# Mutating a minibinder against a bacterial thioesterase family protein

The target is a bacterial thioesterase family protein.

Target sequence: MAELLTLYHDHVRPEWIDYNGHMNDGYYAVAFGLATEQVQDFLGMDADYRVRTKGTLYTVEAHLNYLHELKEGDPIMVTAMLLGVDNKRIHLFEQMYHEEEGYLAATMEFMFLHVDQGLGRSAPIPPDILTRLQTLEAAHAQFARPPQVGRRISM

Starting binder: GKKTMSDYFKNEEEAEEYFRALAEKLEEEGLSYDERYRAMMKVAKEFGNDPDVSFVMFKVFILQ

This is the structural model for those sequences.
Amino acid sequence: MAELLTLYHDHVRPEWIDYNGHMNDGYYAVAFGLATEQVQDFLGMDADYRVRTKGTLYTVEAHLNYLHELKEGDPIMVTAMLLGVDNKRIHLFEQMYHEEEGYLAATMEFMFLHVDQGLGRSAPIPPDILTRLQTLEAAHAQFARPPQVGRRISM
Amino acid sequence: GKKTMSDYFKNEEEAEEYFRALAEKLEEEGLSYDERYRAMMKVAKEFGNDPDVSFVMFKVFILQ
Repeated sequence: MAELLTLYHDHVRPEWIDYNGHMNDGYYAVAFGLATEQVQDFLGMDADYRVRTKGTLYTVEAHLNYLHELKEGDPIMVTAMLLGVDNKRIHLFEQMYHEEEGYLAATMEFMFLHVDQGLGRSAPIPPDILTRLQTLEAAHAQFARPPQVGRRISM
Repeated sequence: GKKTMSDYFKNEEEAEEYFRALAEKLEEEGLSYDERYRAMMKVAKEFGNDPDVSFVMFKVFILQ
């Protein structure tokens, strides 16, 4: 039974709170970034990979939706759905839930580019990691795309 | 020198059966998704970090 990746669990930290007592909009992106680190580790693009190969992921586009406020101490979890991959790019969709109450608080859609930092330019994703990504893409293709995927700001 | 998947398992099917049984045991113990992944990775590393064994574990985990 295939599942979305659920690798990141946390609580809304005191330092993430704004003057209104709610999670600051900038810290949603920080939390989604922490979840992305777990996805990278899952795929084998961990700290050792970055040192050994100079390979890393650059975020080249992101779109964030704020759907419900979060408060200090709220338990959160982030799911990740792989929307697509090619030889250099990864299209990832993350959903942040209040873990106990179950509501969706925010989403973040990413486009990542694989970069060789030693060469200063994009580089192909190594075959073993690309095979893992393709396996995950096929497994996640079974899920309907959430309504926030591909959304642009409009009235 | 270095051991490969054929040193640990008769074939890929045997490796798959091993990791499926492990995944079922971990789920029955009530481990969360990320806890099960980390436990299976720990076990896969005991096979010399062989990339074929690691990929079998990955595939089994994704399809569980």

All structures and outcomes here are computed predictions, not measurements.

## Y33Q, I62V and L63F

The first mutant changes Y33 in binder helix 2, and I62 and L63 in helix 3. Their original contacts are unknown, since the starting binder cannot be placed reliably. In this mutant, predicted recognition of the target is greatly improved over the start.

Q33 hydrogen-bonds to target E3 and the backbone of L4 and T6, and lies against L5. V62 meets target F42, L136 and A139, while F63 covers target T135, A138 and A139. Polar anchoring and hydrophobic burial may both help, but no single mutation can take the credit. This mutant becomes the parent.

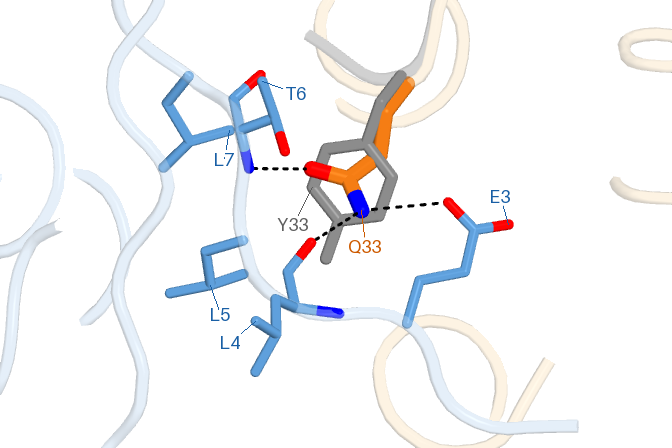
Y33Q beside target E3 to L7, with the old side chain gray, the new one orange and target residues blue. Each close-up shows one of several predicted models, with close polar atoms joined by dashes; the discussion ignores those that don't recur across predictions.

## M41K and F58W

Binder M41, in helix 2, has no persistent target contact, while F58, in helix 3, touches target F42, R132 and T135. Following M41K and F58W, the target is predicted to be bound better than by the parent.

K41 also lacks a steady partner. W58 keeps the old contacts and adds a hydrogen bond to the target F42 backbone, plausibly through its indole NH. Binder Y37 loses its bond to that backbone, and K59 and V62 lose touch with target T135 and A139, respectively. Both mutations are carried forward.

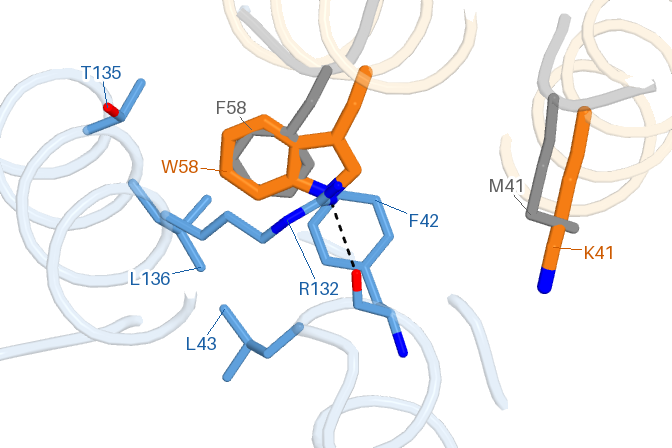
F58W and M41K, with target F42, L43, R132, T135 and L136.

## D34L

Binder D34, in helix 2, rests against target L7. The D34L mutant is expected to bind about as well as the parent. Leucine touches the same residue, so its extra hydrophobic bulk apparently brings no net benefit. The parent keeps D34.

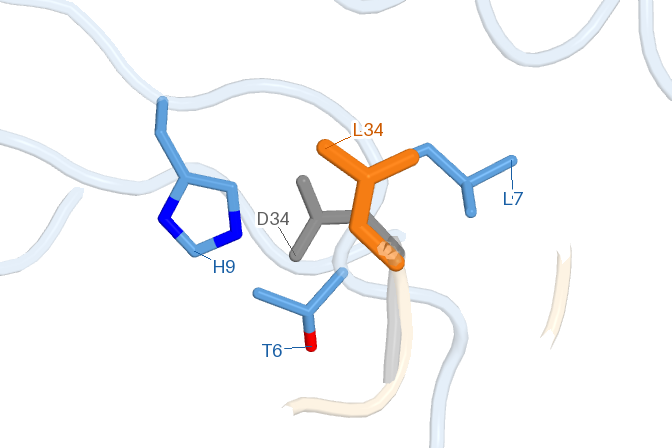
D34L near target T6, L7 and H9.

## Q33R, F55H and Q64D

Binder Q33 bonds to the backbone of target L4 and T6, and F55, in helix 3, touches target T131 and R132. The binder's terminal Q64 pairs backbone to backbone with target M1 and A2. Compared with the parent, the triple mutant shows a large loss of predicted affinity.

It has no reliable placement, so there are no new contacts to interpret. Losing the glutamine's hydrogen bonds at position 33 is one possible cause. The parent stays.

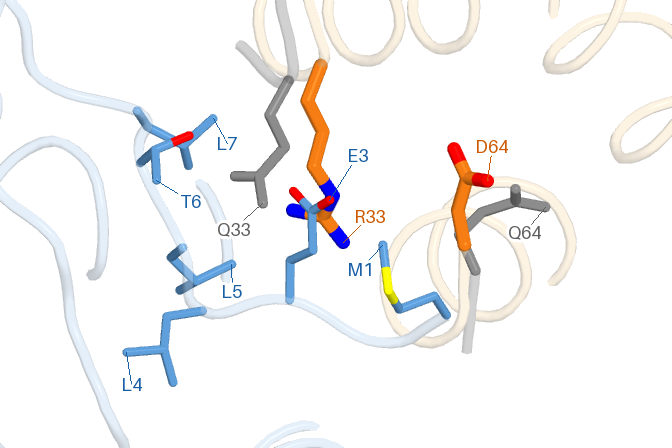
Q33R and Q64D, with target M1 and E3 to L7.

## Q33Y, W58F and F63M

Here Q33, which holds the target's N-terminal loop, changes along with W58, bonded to the target F42 backbone, and F63, which touches target T135 and A139. The prediction for this mutant is clear: it binds far worse than the parent.

Y33 lies along target E3, L5, T6 and L7 without hydrogen bonding. F58 keeps the packing but loses the bond, and M63 touches only target A139. Packing seemingly cannot replace those backbone bonds, though the three effects are entangled. None is kept.

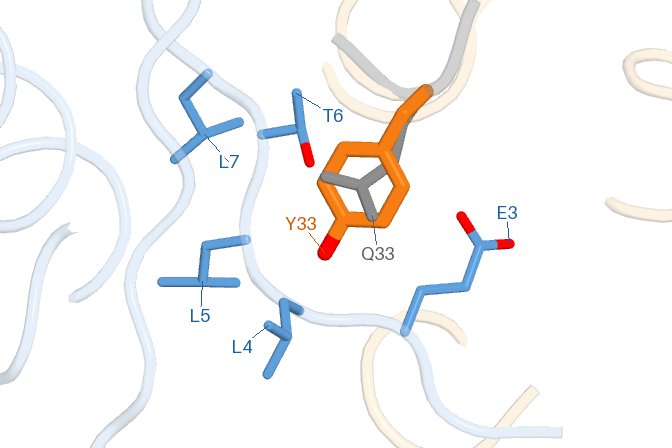
Q33Y alongside target E3 to L7.

## F55N, W58F and F63I

These three aromatics of binder helix 3 together cover target F42, T131, R132, T135 and A139. Introduced into the parent, F55N, W58F and F63I produce a loss in predicted binding.

N55 hydrogen-bonds to target R132, F58 loses target T135 and the F42 backbone bond, and I63 touches only target T135. Binder Y37 regains its bond to target F42 and V62 reaches target T135, while Q64 releases target A2. The new contacts apparently fail to repay those lost, and the parent stands.

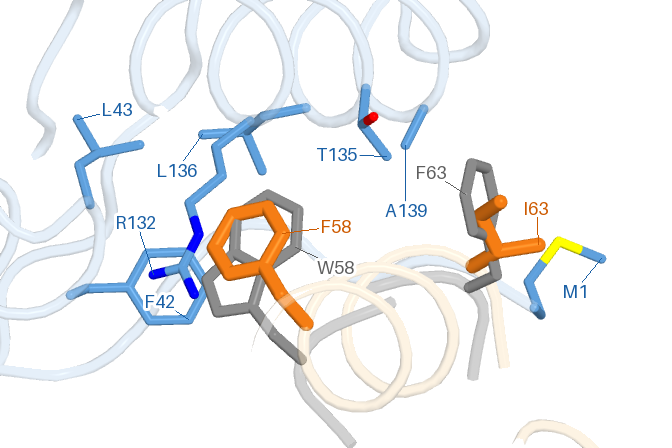
W58F and F63I, with target residues including F42, R132, T135 and A139.

## Q33S and F61K

Binder Q33 bridges the backbone of target L4 and T6, and F61, in helix 3, sits against target F42. In the Q33S and F61K mutant, predicted recognition is much poorer than in the parent.

No dependable complex emerges. Serine may be too short to make the bridge, and lysine brings charge to a hydrophobic contact, so either could be responsible. Both are dropped.

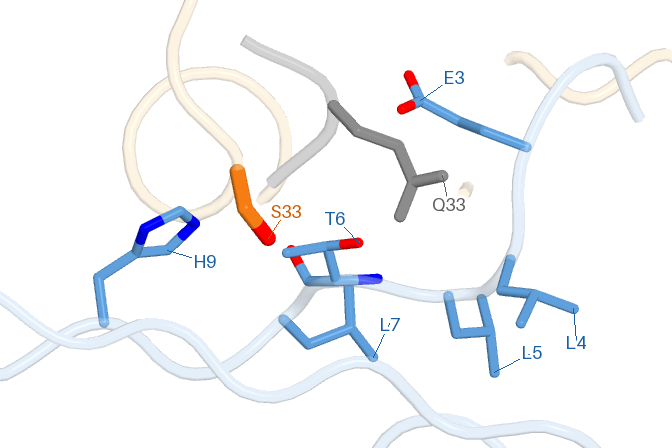
Q33S overlaid on the parent's pose, near target E3 to L7 and H9.

## V62A

Binder V62 nestles against target F42 and L136, and its backbone bonds to that of target M1. Following V62A, the target is predicted to be bound far worse than by the parent.

The binding mode becomes uncertain. Alanine can still make backbone bonds, so the likely cost is the two methyl groups that fill this hydrophobic spot. Valine stays.

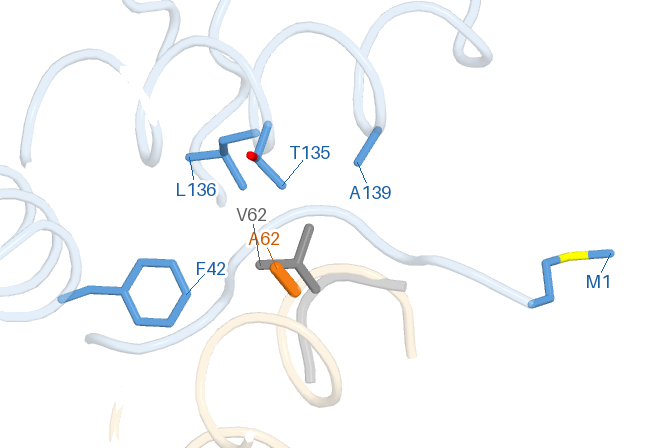
V62A among target M1, F42, T135, L136 and A139.

## D34H, W58D and V62R

Binder D34 touches target L7, while W58 and V62 cover the patch formed by target F42, R132, T135 and L136. This mutant is expected to bind much less avidly than the parent.

It cannot be placed with confidence. Putting charges at two hydrophobic contacts is the likeliest problem, although nothing isolates them from D34H. The parent is retained.

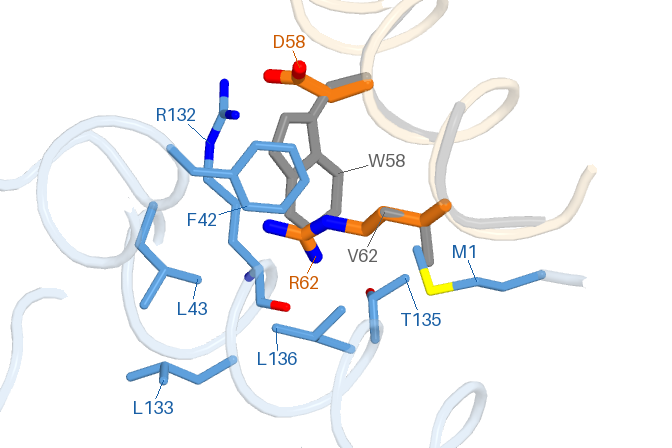
V62R and W58D overlaid on the parent's pose, with target residues including F42, R132, T135 and L136.

## W58F

Now W58, which touches target F42, R132 and T135 and bonds to the F42 backbone, changes alone. Compared with the parent, the binder carrying W58F shows a loss of predicted affinity.

F58 touches the same residues but cannot donate a hydrogen bond. New contacts from binder K59 to target T135 and from F63 to target A138 do not compensate. This isolates a benefit of tryptophan, probably its indole NH, and W58 is kept.

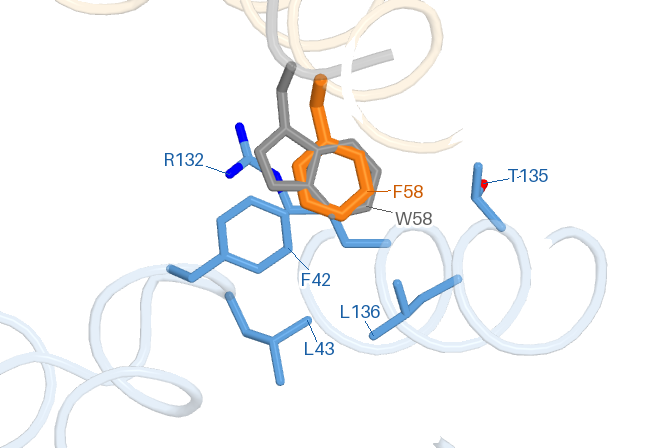
W58F beside target F42, L43, R132, T135 and L136.

## D34L and Y37M

In binder helix 2, D34 touches target L7 and Y37 leans on target F42. The computed verdict on this pair is that it binds far worse than the parent.

No trustworthy arrangement is found. Since D34L alone is neutral, suspicion falls on Y37M, whose flexible chain may be a poor substitute for a ring against target F42. Neither is adopted.

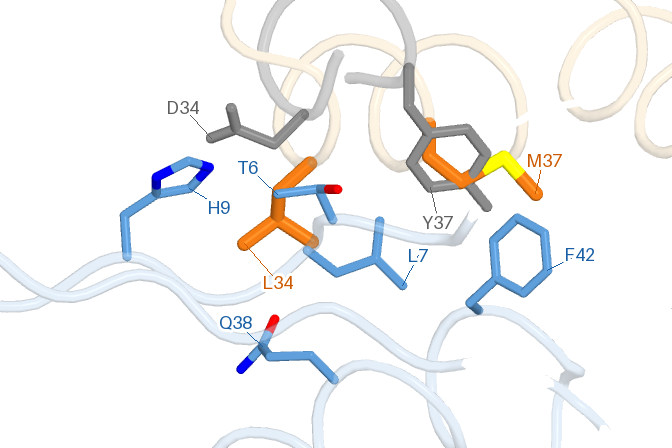
D34L and Y37M, with target T6, L7, H9, Q38 and F42.

## D34A

Binder D34, still against target L7, is this time shortened to alanine. Introduced into the parent, D34A produces a gain in predicted binding.

A34 also touches target L7, so the contacts do not explain the gain. Leucine removes the charge too, without benefit, which suggests that small size matters. This mutant becomes the parent.

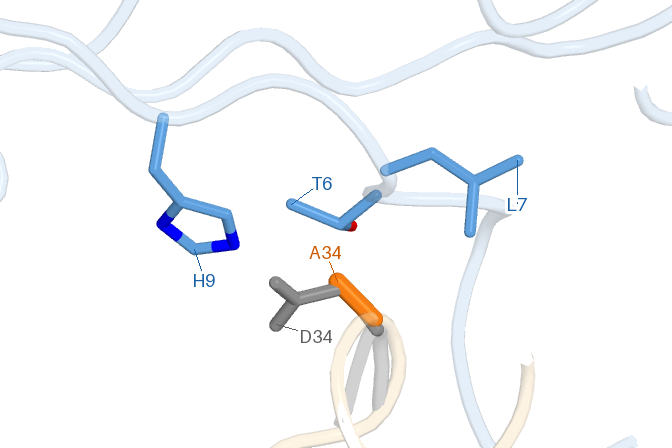
D34A near target T6, L7 and H9.

## Q33H and V62I

Binder Q33 bonds to the backbone of target L4 and T6, and V62 fits against target F42 and L136. In the Q33H and V62I mutant, predicted recognition is far poorer than in the parent.

H33 bonds to target E3 and touches L5 and T6, but the backbone bonds are gone. I62 adds target T135, binder R36 forms a salt bridge with target E3, and F63 reaches target A139. The lost bonds or crowding by isoleucine may outweigh these additions. Both mutations are discarded.

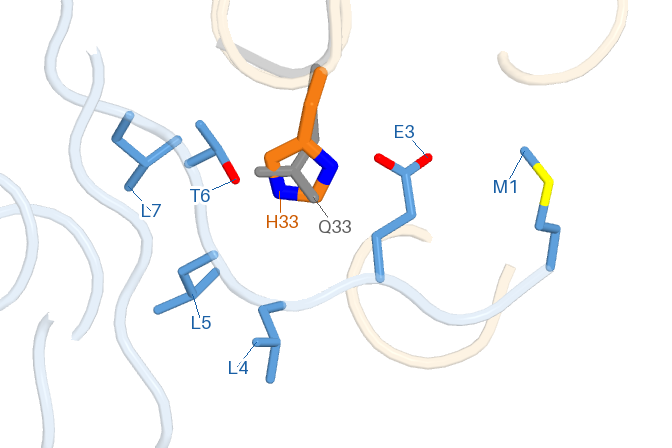
Q33H beside target M1 and E3 to L7.

## Y37K

Binder Y37 now lies against both target L7 and F42. Following Y37K, the target is expected to be bound much worse than by the parent.

The binder loses its defined placement. A slender, charged lysine presumably cannot cover two hydrophobic residues as a ring does. Y37 remains.

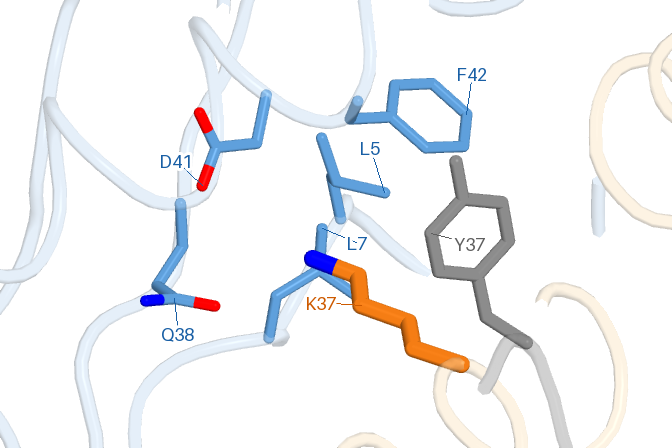
Y37K overlaid on the parent's pose, with target L5, L7, Q38, D41 and F42.

## F55M

Binder F55 touches only target R132 in this parent. The F55M mutant is predicted to bind about as well as the parent. Methionine keeps that contact, suggesting that a nonpolar chain serves as well as a ring against the arginine. The parent keeps F55.

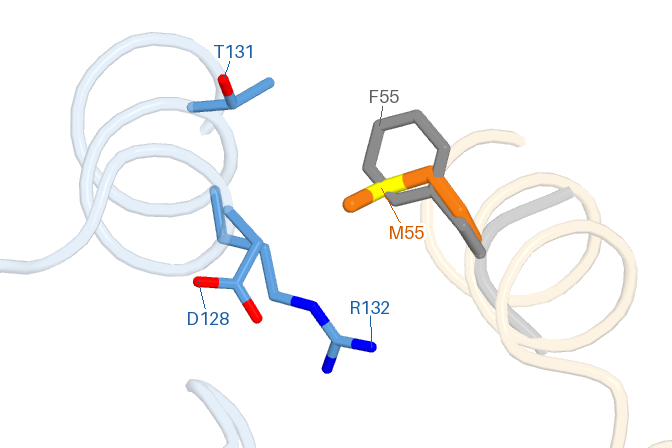
F55M near target D128, T131 and R132.

## Y37A and Q64E

Binder Y37 spans target L7 and F42, whereas Q64 now only grazes target M1 and A2. Compared with the parent, the binder carrying Y37A and Q64E shows a large loss of predicted affinity.

Its position on the target is unresolved. Removal of the ring is the likelier cause, in line with Y37K, though Q64E may contribute. Neither is kept.

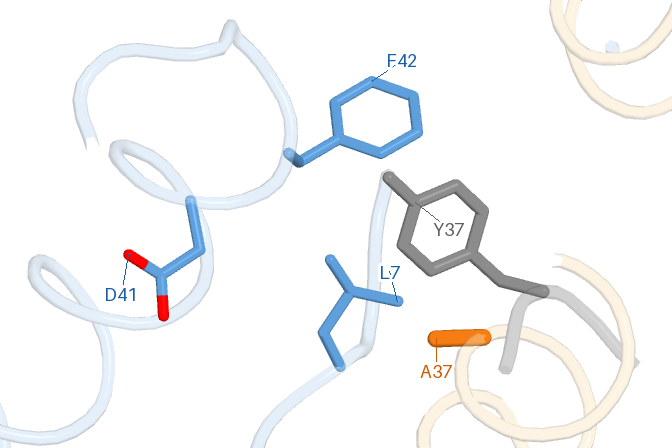
Y37A overlaid on the parent's pose, with target L7, D41 and F42.

## R38F

Binder R38, in helix 2, hydrogen-bonds to target Q38 and the target L7 backbone. For R38F, the prediction comes down to this: it binds far worse than the parent.

No convincing complex results. Phenylalanine can make neither hydrogen bond, which probably explains the loss. R38 stays.

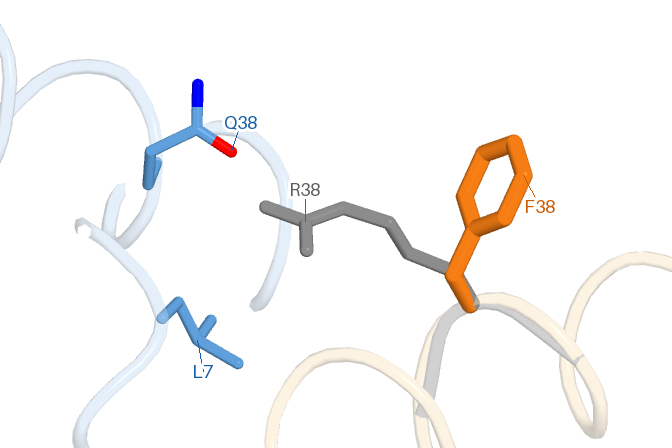
R38F overlaid on the parent's pose, with target L7 and Q38.

## The binder carrying Y33Q, D34A, M41K, F58W, I62V and L63F

The best design overall is the D34A mutant, which has a confidently modelled interface and is predicted to bind far better than the start.

Final sequence: GKKTMSDYFKNEEEAEEYFRALAEKLEEEGLSQAERYRAMKKVAKEFGNDPDVSFVMWKVFVFQ

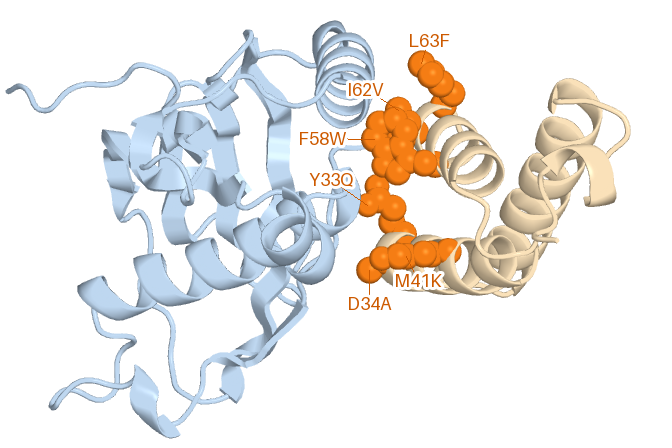
The whole final complex, with the target pale blue, the binder pale orange and side chains that differ from the start as orange spheres.

## What this target wants

The predictions favor a binder that surrounds target F42 with hydrophobic side chains and hydrogen-bonds to exposed target backbone. In binder helix 2, that means glutamine at 33 for the backbone of target L4 and T6, and arginine at 38 for target Q38 and the L7 backbone. Between them, they favor a small alanine at 34 and a tyrosine ring at 37 across target L7 and F42.

In helix 3, they favor tryptophan at 58, which both packs and donates a hydrogen bond, and valine at 62 against target F42 and L136. Binder F61 and F63 extend this surface, though neither is tested alone. Position 55 accepts phenylalanine or methionine.

The clearest changes to avoid are shrinking binder V62, putting lysine at 37 and replacing R38 with a nonpolar ring. The combined mutants also argue, less directly, against charges at 58, 61 or 62 and against trading the backbone bonds of Q33 for extra contacts.